User: The target is a DUF1456 domain-containing protein, possibly just one domain of it.

Target sequence: MTNNDILRRIRFTFDFNDSKMIEIFGAAELEVTREQVSNWLKKDDDSDFVKIRDIELATFLNGLINVKRGKKEGPQVEPEKRLSNNMVFMKLRIALNLKAEDIVDILKLSGFDVSKHELSSFFRKPDNKHYRECKDQILRNFLQGIQLDIRPESAE

Starting binder, a 79-residue minibinder: MPKPTPEDEAVFQRIAEDMRRDFLRLAAAGAPQKDFFAMFGEKLKRVEAMGSPAIDDYIQRLYRLRRKQRRELAEIRAQ

Here is the predicted structure of the unmutated complex.
Amino acid sequence: MTNNDILRRIRFTFDFNDSKMIEIFGAAELEVTREQVSNWLKKDDDSDFVKIRDIELATFLNGLINVKRGKKEGPQVEPEKRLSNNMVFMKLRIALNLKAEDIVDILKLSGFDVSKHELSSFFRKPDNKHYRECKDQILRNFLQGIQLDIRPESAE
Amino acid sequence: MPKPTPEDEAVFQRIAEDMRRDFLRLAAAGAPQKDFFAMFGEKLKRVEAMGSPAIDDYIQRLYRLRRKQRRELAEIRAQ
């Protein structure tokens, strides 16, 4: 799953227009143009397609947290230069204020059954013995589950 | 995160009560999924109309209620 796929899925799920996308980036202190947003949302075979980098997607997700949860006073969270699926998962959990049982329900919508205990392994620090890599399939199921939860009529 | 006011909380609780009542009615009627979608859409519009500074929190609470109702419906059908 590419960073552009993640961005397109989030944009679709929340039905954000270009102005809202710009606002979200701006909420994490990245000024972007409408053209930049448009080119990141294009499909890979479009001549105007531009690959969104890890740091830019991390910045977008931090901006989504700020828009959804309110921007905290003081130092802002630095966007990651290298963005793992675990980090994407955590940022979406924070942005949507999801409890463990919410995530279990969401994943069940996309056909992925997980216990709360198994789920906790994705949110531990990478040096933790019980840390588990969030593979692309799991992140796809989570993004699909969020889409079905928010836009259930979008089921294909 | 802005704090909800007591007035906003009272409005949300009325929406939640209406959503519970409508869910039970639709479930008892054997209603199709499109009716549950329309019912939720109406409740979401009411939450959005609150104009609360905590509106995103209320929206997430409403989605949490729908997830609970989805589980309840599955339990009813599994009898």
């Amino acid at each position: 799953m590419t960073n552009n796929d993640i961005l397109r899925r989030i944009r679709f799920t929340f039905d954000f227009n270009d102005s809202k996308m710009i606002e979200i980036f701006g909420a994490a202190e990245l000024e972007v143009t409408r053209e930049q947003v448009s080119n990141w949302l294009k499909k890979d075979d479009d001549s105007d397609f531009v690959k969104i980098r890890d740091i830019e997607l991390a910045t977008f997700l931090n901006g989504l947290i700020n828009v959804k949860r309110g921007k905290k006073e003081g130092p802002q969270v630095e966007p990651e230069k290298r963005l793992s699926n675990n980090m994407v998962f955590m940022k979406l959990r924070i942005a949507l204020n999801l409890k463990a049982e919410d995530i279990v329900d969401i994943l069940k919508l996309s056909g992925f059954d997980v216990s709360k205990h198994e789920l906790s392994s994705f949110f531990r620090k990478p040096d933790n013995k019980h840390y588990r890599e969030c593979k692309d399939q799991i992140l796809r199921n989570f993004l699909q589950g969020i889409q079905l939860d928010i836009r259930p009529e979008s089921a294909e | 995160m802005p704090k909800p006011t007591p007035e906003d909380e009272a409005v949300f609780q009325r929406i939640a009560e209406d959503m519970r009542r409508d869910f039970l009615r639709l479930a008892a009627a054997g209603a199709p999924q499109k009716d549950f979608f329309a019912m939720f859409g109406e409740k979401l519009k009411r939450v959005e109309a609150m104009g609360s500074p905590a509106i995103d929190d209320y929206i997430q609470r409403l989605y949490r209620l729908r997830r609970k109702q989805r589980r309840e419906l599955a339990e009813i059908r599994a009898q």

Where does it sit?

Advisor: Mainly its third helix lies against the target's acidic D102, D105 and D149, the nonpolar L96, I106, L109 and I150, and the nearby K68 and N97. All structures and outcomes here are a model's predictions, plausible but never measured.

User: Binder Q60 rests against target L96. Could Q60S weaken the interaction?

Advisor: Unlikely; predicted binding stays similar. Serine hydrogen-bonds to L96's backbone, perhaps making up for the lost packing. The starting design remains the running best.

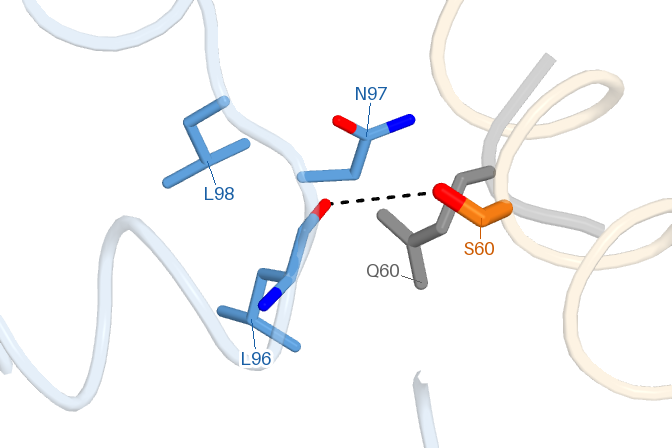
Q60S beside target L96, N97 and L98, with the old side chain gray, the new one orange and target residues blue. The close-ups each come from a single predicted structure, whose polar contacts are dashed; some don't hold up in repeat predictions, and the text doesn't count them.

User: Binder R64 forms a salt bridge with target D102 and a hydrogen bond to N97's backbone, near the positive K99. Would Q60R/R64E, which also replaces the glutamine against L96, strengthen the grip?

Advisor: No, the predicted grip weakens, and the pair is dropped. The model cannot place this binder reliably. Glutamate may repel D102, though either change could be responsible.

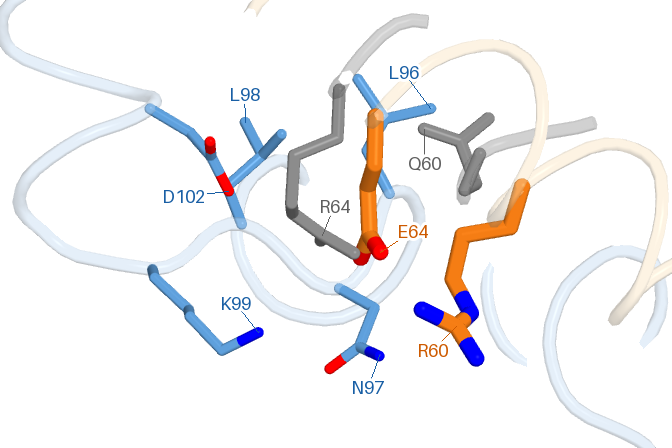
Q60R/R64E near target L96, N97, K99 and D102.

User: Binder D57 only grazes target N97, and I59 makes no lasting contact. Does D57Y/I59E improve or worsen binding?

Advisor: It improves predicted binding and becomes the running best. Neither new residue holds the target, although binder Q60 gains a hydrogen bond to the backbone of target A95. The benefit may be indirect.

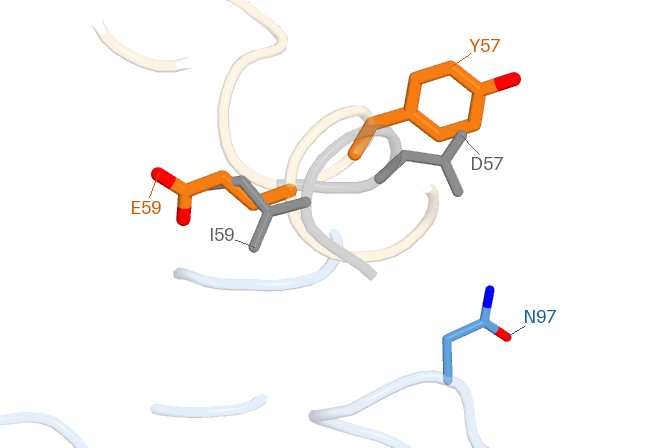
D57Y/I59E near target N97.

User: Binder Q60 has that A95 bond, and R67 forms salt bridges with target D102 and D149. Is Q60N/R67K likely to hurt?

Advisor: Yes, it is predicted to hurt badly, and is discarded. No dependable pose emerges. Lysine keeps the charge but may not span two carboxylates as arginine's broad tip can; the shorter asparagine could also contribute.

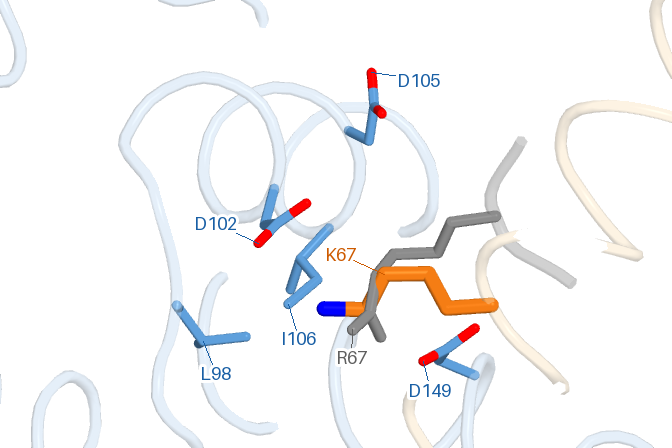
R67K among target D102, D105, I106 and D149.

User: The binder's own K68 has no steady partner on the target. Could K68R weaken the interaction?

Advisor: Unlikely; it should stay similar in the model, so lysine remains. The arginine finds no partner either. Binder R64 and R67 add packing against target K99 and I106, respectively, without evident benefit.

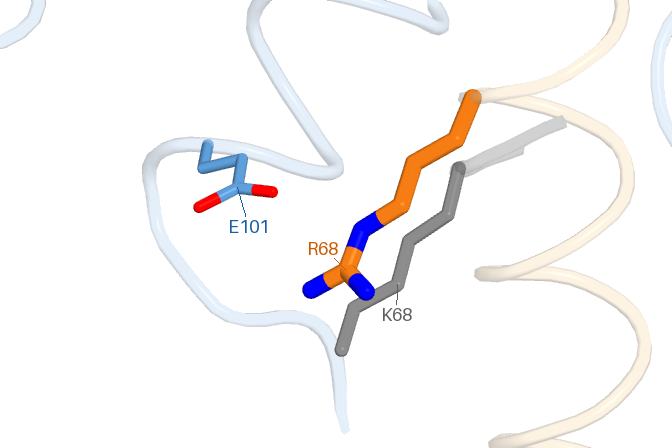
Binder K68R near target E101.

User: Binder D56 lies against target K68 and forms a salt bridge with it. Would D56N strengthen the grip?

Advisor: Yes, predicted binding strengthens, making this the running best. Asparagine still touches K68 and now hydrogen-bonds to the backbone of target V67. Its amide can donate a hydrogen bond, unlike charged aspartate, which plausibly outweighs the lost salt bridge.

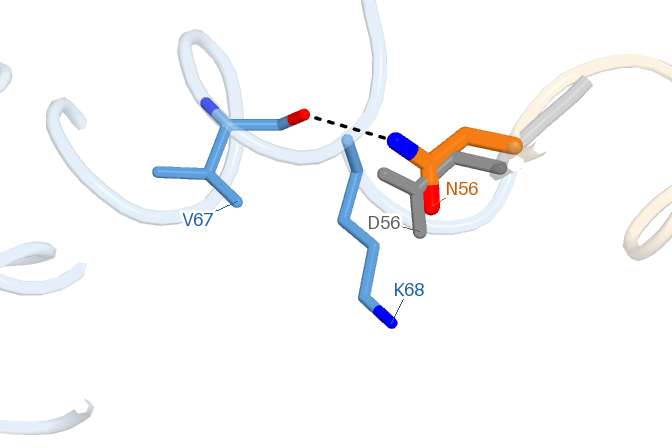
D56N beside target V67 and K68.

User: With binder N56 contacting target V67 and K68, does N56A improve or worsen binding?

Advisor: It worsens predicted binding, so asparagine stays. Alanine nestles against target K68 and L96, with a backbone-to-backbone bond to K68, and binder E59 forms a salt bridge with that lysine. But the V67 bond disappears, as does binder R70's packing on target L109. Those losses apparently cost more.

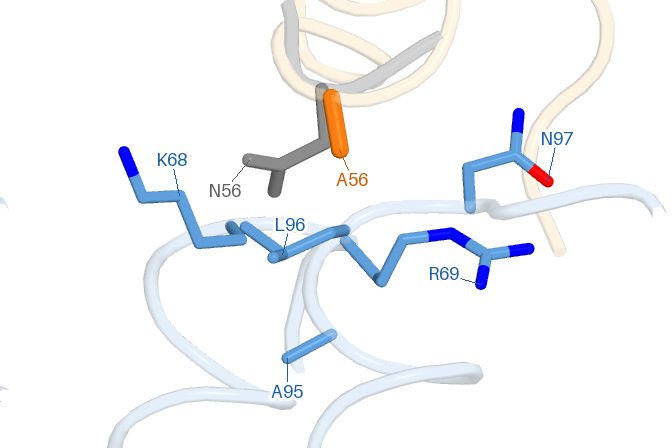
N56A near target K68, A95 and L96, with the old binder laid onto the new pose.

User: Binder A27 has no stable contact, F37 touches target P152 and E153, Q60 contacts A95 and L96, and Y63 leans on I150. Is A27V/F37N/Q60S/Y63R likely to hurt?

Advisor: No, it is predicted to help, and all four enter the running best. V27 stays unengaged, N37 retains P152, S60 packs and hydrogen-bonds with N97, and R63 brushes D149 and I150. Binder N56 switches its backbone bond from target V67 to K68, R67 adds packing on D105, and R70 bonds to D149's backbone. The helix may be better seated, but no single change earns the credit; Q60S alone looks neutral in the starting design.

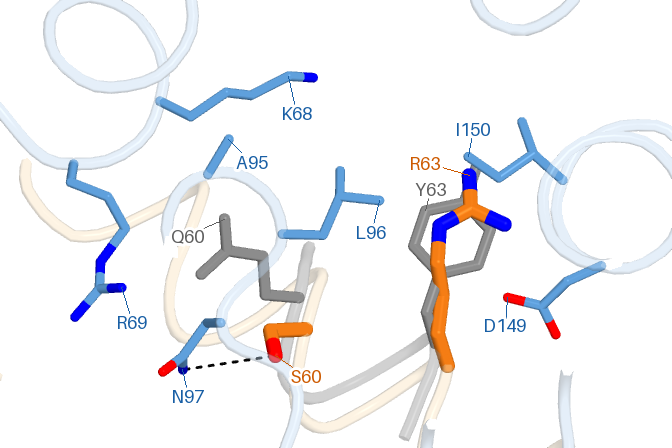
Q60S and Y63R near target L96, N97, D149 and I150.

User: Binder A54 sits in a loop without a steady target contact. Could A54L weaken the interaction?

Advisor: Unlikely; computed binding is about the same, and alanine stays. Leucine also misses the target, so its extra bulk probably has nothing to offer.

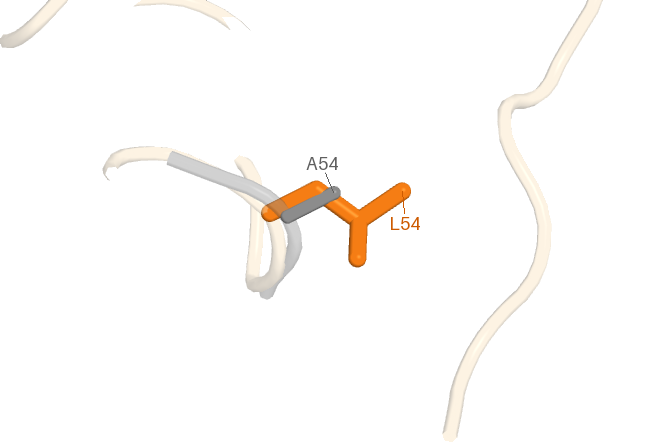
A54L, with no target residue close enough to draw.

User: Binder K68 still lacks a partner. Would K68R strengthen the grip in the present design?

Advisor: Yes, the predicted grip strengthens, and this becomes the running best. Arginine now forms a salt bridge with target E101. The intervening changes may have brought that acid within reach, suggesting that a change's value depends on its surroundings.

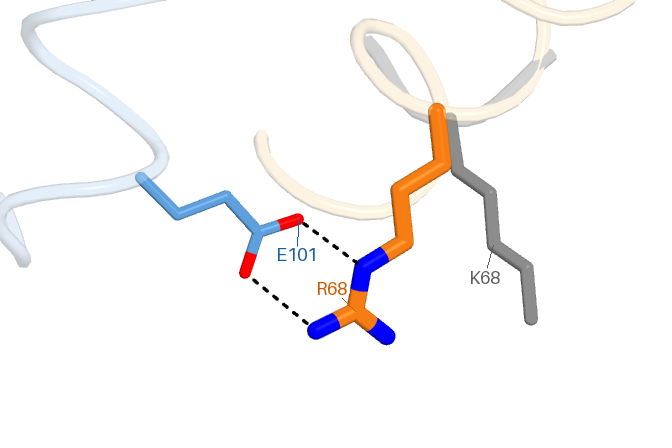
Binder K68R beside target E101.

User: Binder N56 bonds to target K68, R68 pairs with E101, R70 contacts L109 and D149, and R71 pairs with E101 and D105. Does N56T/R68L/R70H/R71A improve or worsen binding?

Advisor: It greatly worsens predicted binding and is rejected. The binder has no convincing placement. Removing three arginines that face acids is a likely cause, though their effects cannot be separated from each other or from N56T.

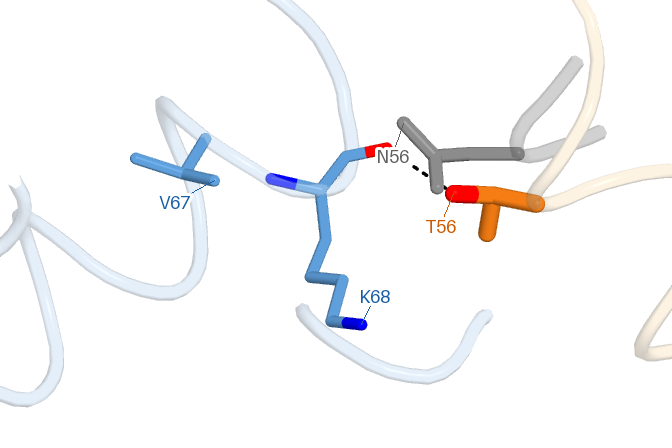
N56T near target V67 and K68.

User: Binder R14 and R21, on the first helix, make no consistent target contact. Is R14S/R21A likely to hurt?

Advisor: No, the modelled interaction stays about the same, as does the running best. Neither replacement engages the target. Arginine seems to matter where it has a partner, more than as overall positive charge.

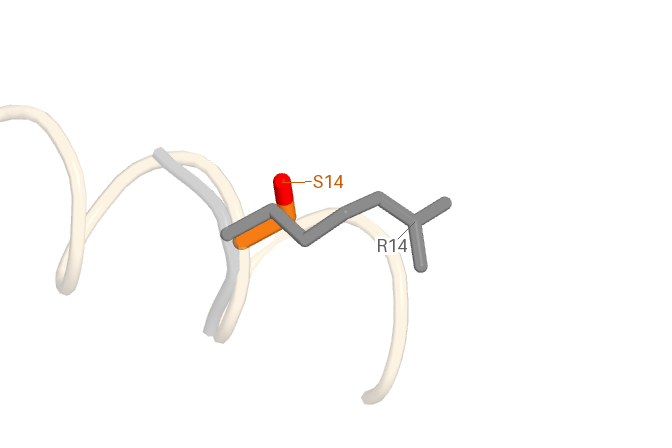
R14S, with no target residue near enough to show.

User: Binder R68 and R71 share target E101, and R71 also reaches D105. Could R68D/R71Q weaken the interaction?

Advisor: Yes, it is predicted to weaken it sharply, so both arginines stay. The pose becomes uncertain. Neither replacement can form a salt bridge with those acids, and aspartate may repel E101.

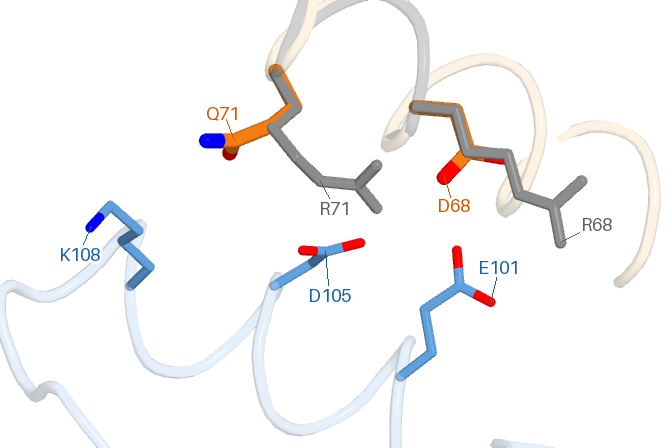
R68D/R71Q near target E101, D105 and K108, with the variant laid onto the earlier design's pose.

User: Binder R67 lies against target D102, D105 and I106, with salt bridges to D102 and D149. Would R67Q strengthen the grip?

Advisor: No, the predicted grip is far weaker, and arginine stays. This single change leaves no trustworthy pose. Glutamine is shorter and uncharged, so it presumably cannot tie the two aspartates together. With the earlier lysine variant, this suggests that shape matters alongside charge.

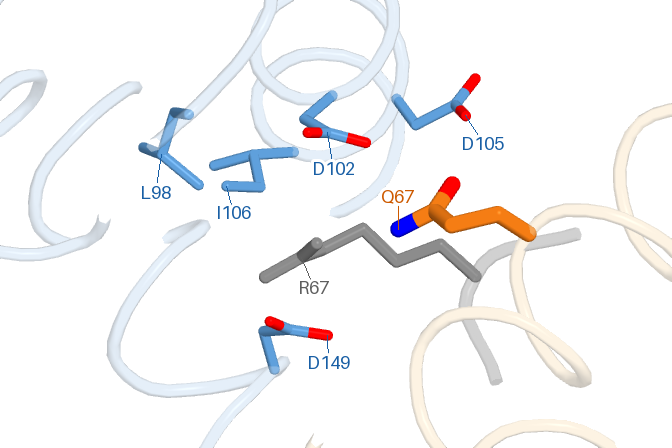
R67Q among target D102, D105, I106 and D149.

User: Binder M1 touches target R69, N37 touches P152, N56 bonds to K68, and R64 contacts N97, K99 and D102. Does M1I/N37D/N56W/R64S improve or worsen binding?

Advisor: It worsens predicted binding considerably, and none is kept. I1 meets target K71, D37 loses contact, and W56 packs against target F16 and K68 without the backbone bond. S64 retains only a hydrogen bond to D102. Losing the polar anchors at 56 and 64 could explain this, but neither is isolated here.

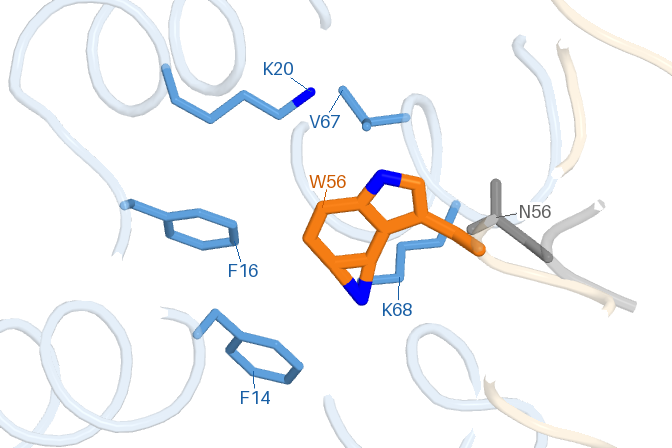
N56W near target F16, V67 and K68.

User: Binder R71 has salt bridges to target E101 and D105. Is R71Y likely to hurt?

Advisor: Yes, it is expected to hurt a great deal, so arginine remains. Tyrosine bonds to D105's backbone and packs against target D105 and K108, but both salt bridges vanish, along with binder R68's bridge to E101. Ring packing seems a poor substitute for charge pairing here.

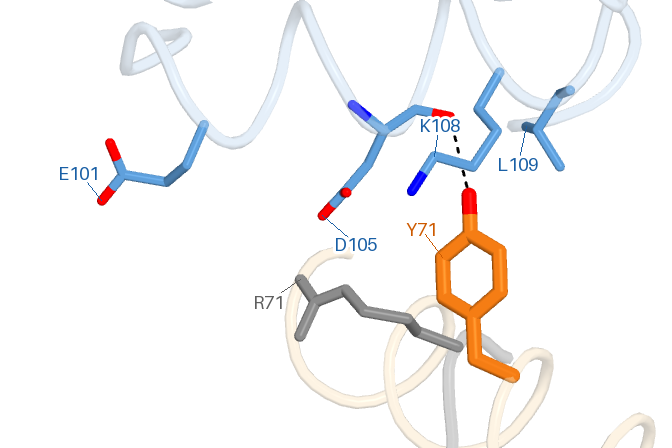
R71Y near target E101, D105, K108 and L109.

User: Binder D35, on the second helix, has no regular target contact. Could D35E weaken the interaction?

Advisor: Unlikely; predicted binding stays similar, and the change is not carried forward. Glutamate keeps the charge and still has no target partner.

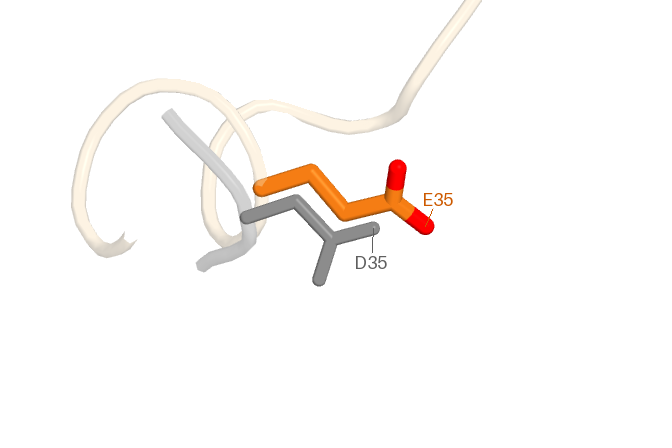
D35E, with no target residue close enough to draw.

User: Which design is best overall?

Advisor: The one carrying A27V/F37N/D56N/D57Y/I59E/Q60S/Y63R/K68R. It is predicted to bind far better than the start, with a confidently modelled interface.

Its sequence is: MPKPTPEDEAVFQRIAEDMRRDFLRLVAAGAPQKDFNAMFGEKLKRVEAMGSPAINYYESRLRRLRRRQRRELAEIRAQ

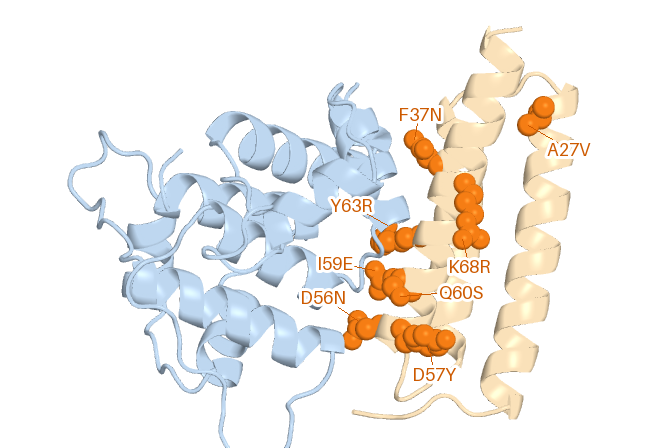
The final complex, with the target pale blue, the binder pale orange and side chains that differ from the start as orange spheres.

User: What does this target want from a binder?

Advisor: The predictions favor a row of arginines on the third helix facing the target's acids. Binder R67, bridging D102 and D149, and R71, bridging E101 and D105, have the clearest support from single changes. R68 helps when it reaches E101. R64 pairs with D102 and R70 with D149, though evidence for these two comes only from combined changes.

Further along, the predictions favor asparagine at binder position 56, bonding to the target's backbone, over aspartate or alanine. A small polar serine at 60 fits against target N97, without a demonstrated benefit alone. Binder M1, N37 and R63 add contacts with target R69, P152 and I150, respectively, while the changes tried at 14, 21, 35 and 54 matter little.

The predictions argue against putting neutral or acidic side chains in place of the paired arginines, assuming lysine can stand in for R67, or trading salt bridges for aromatic packing.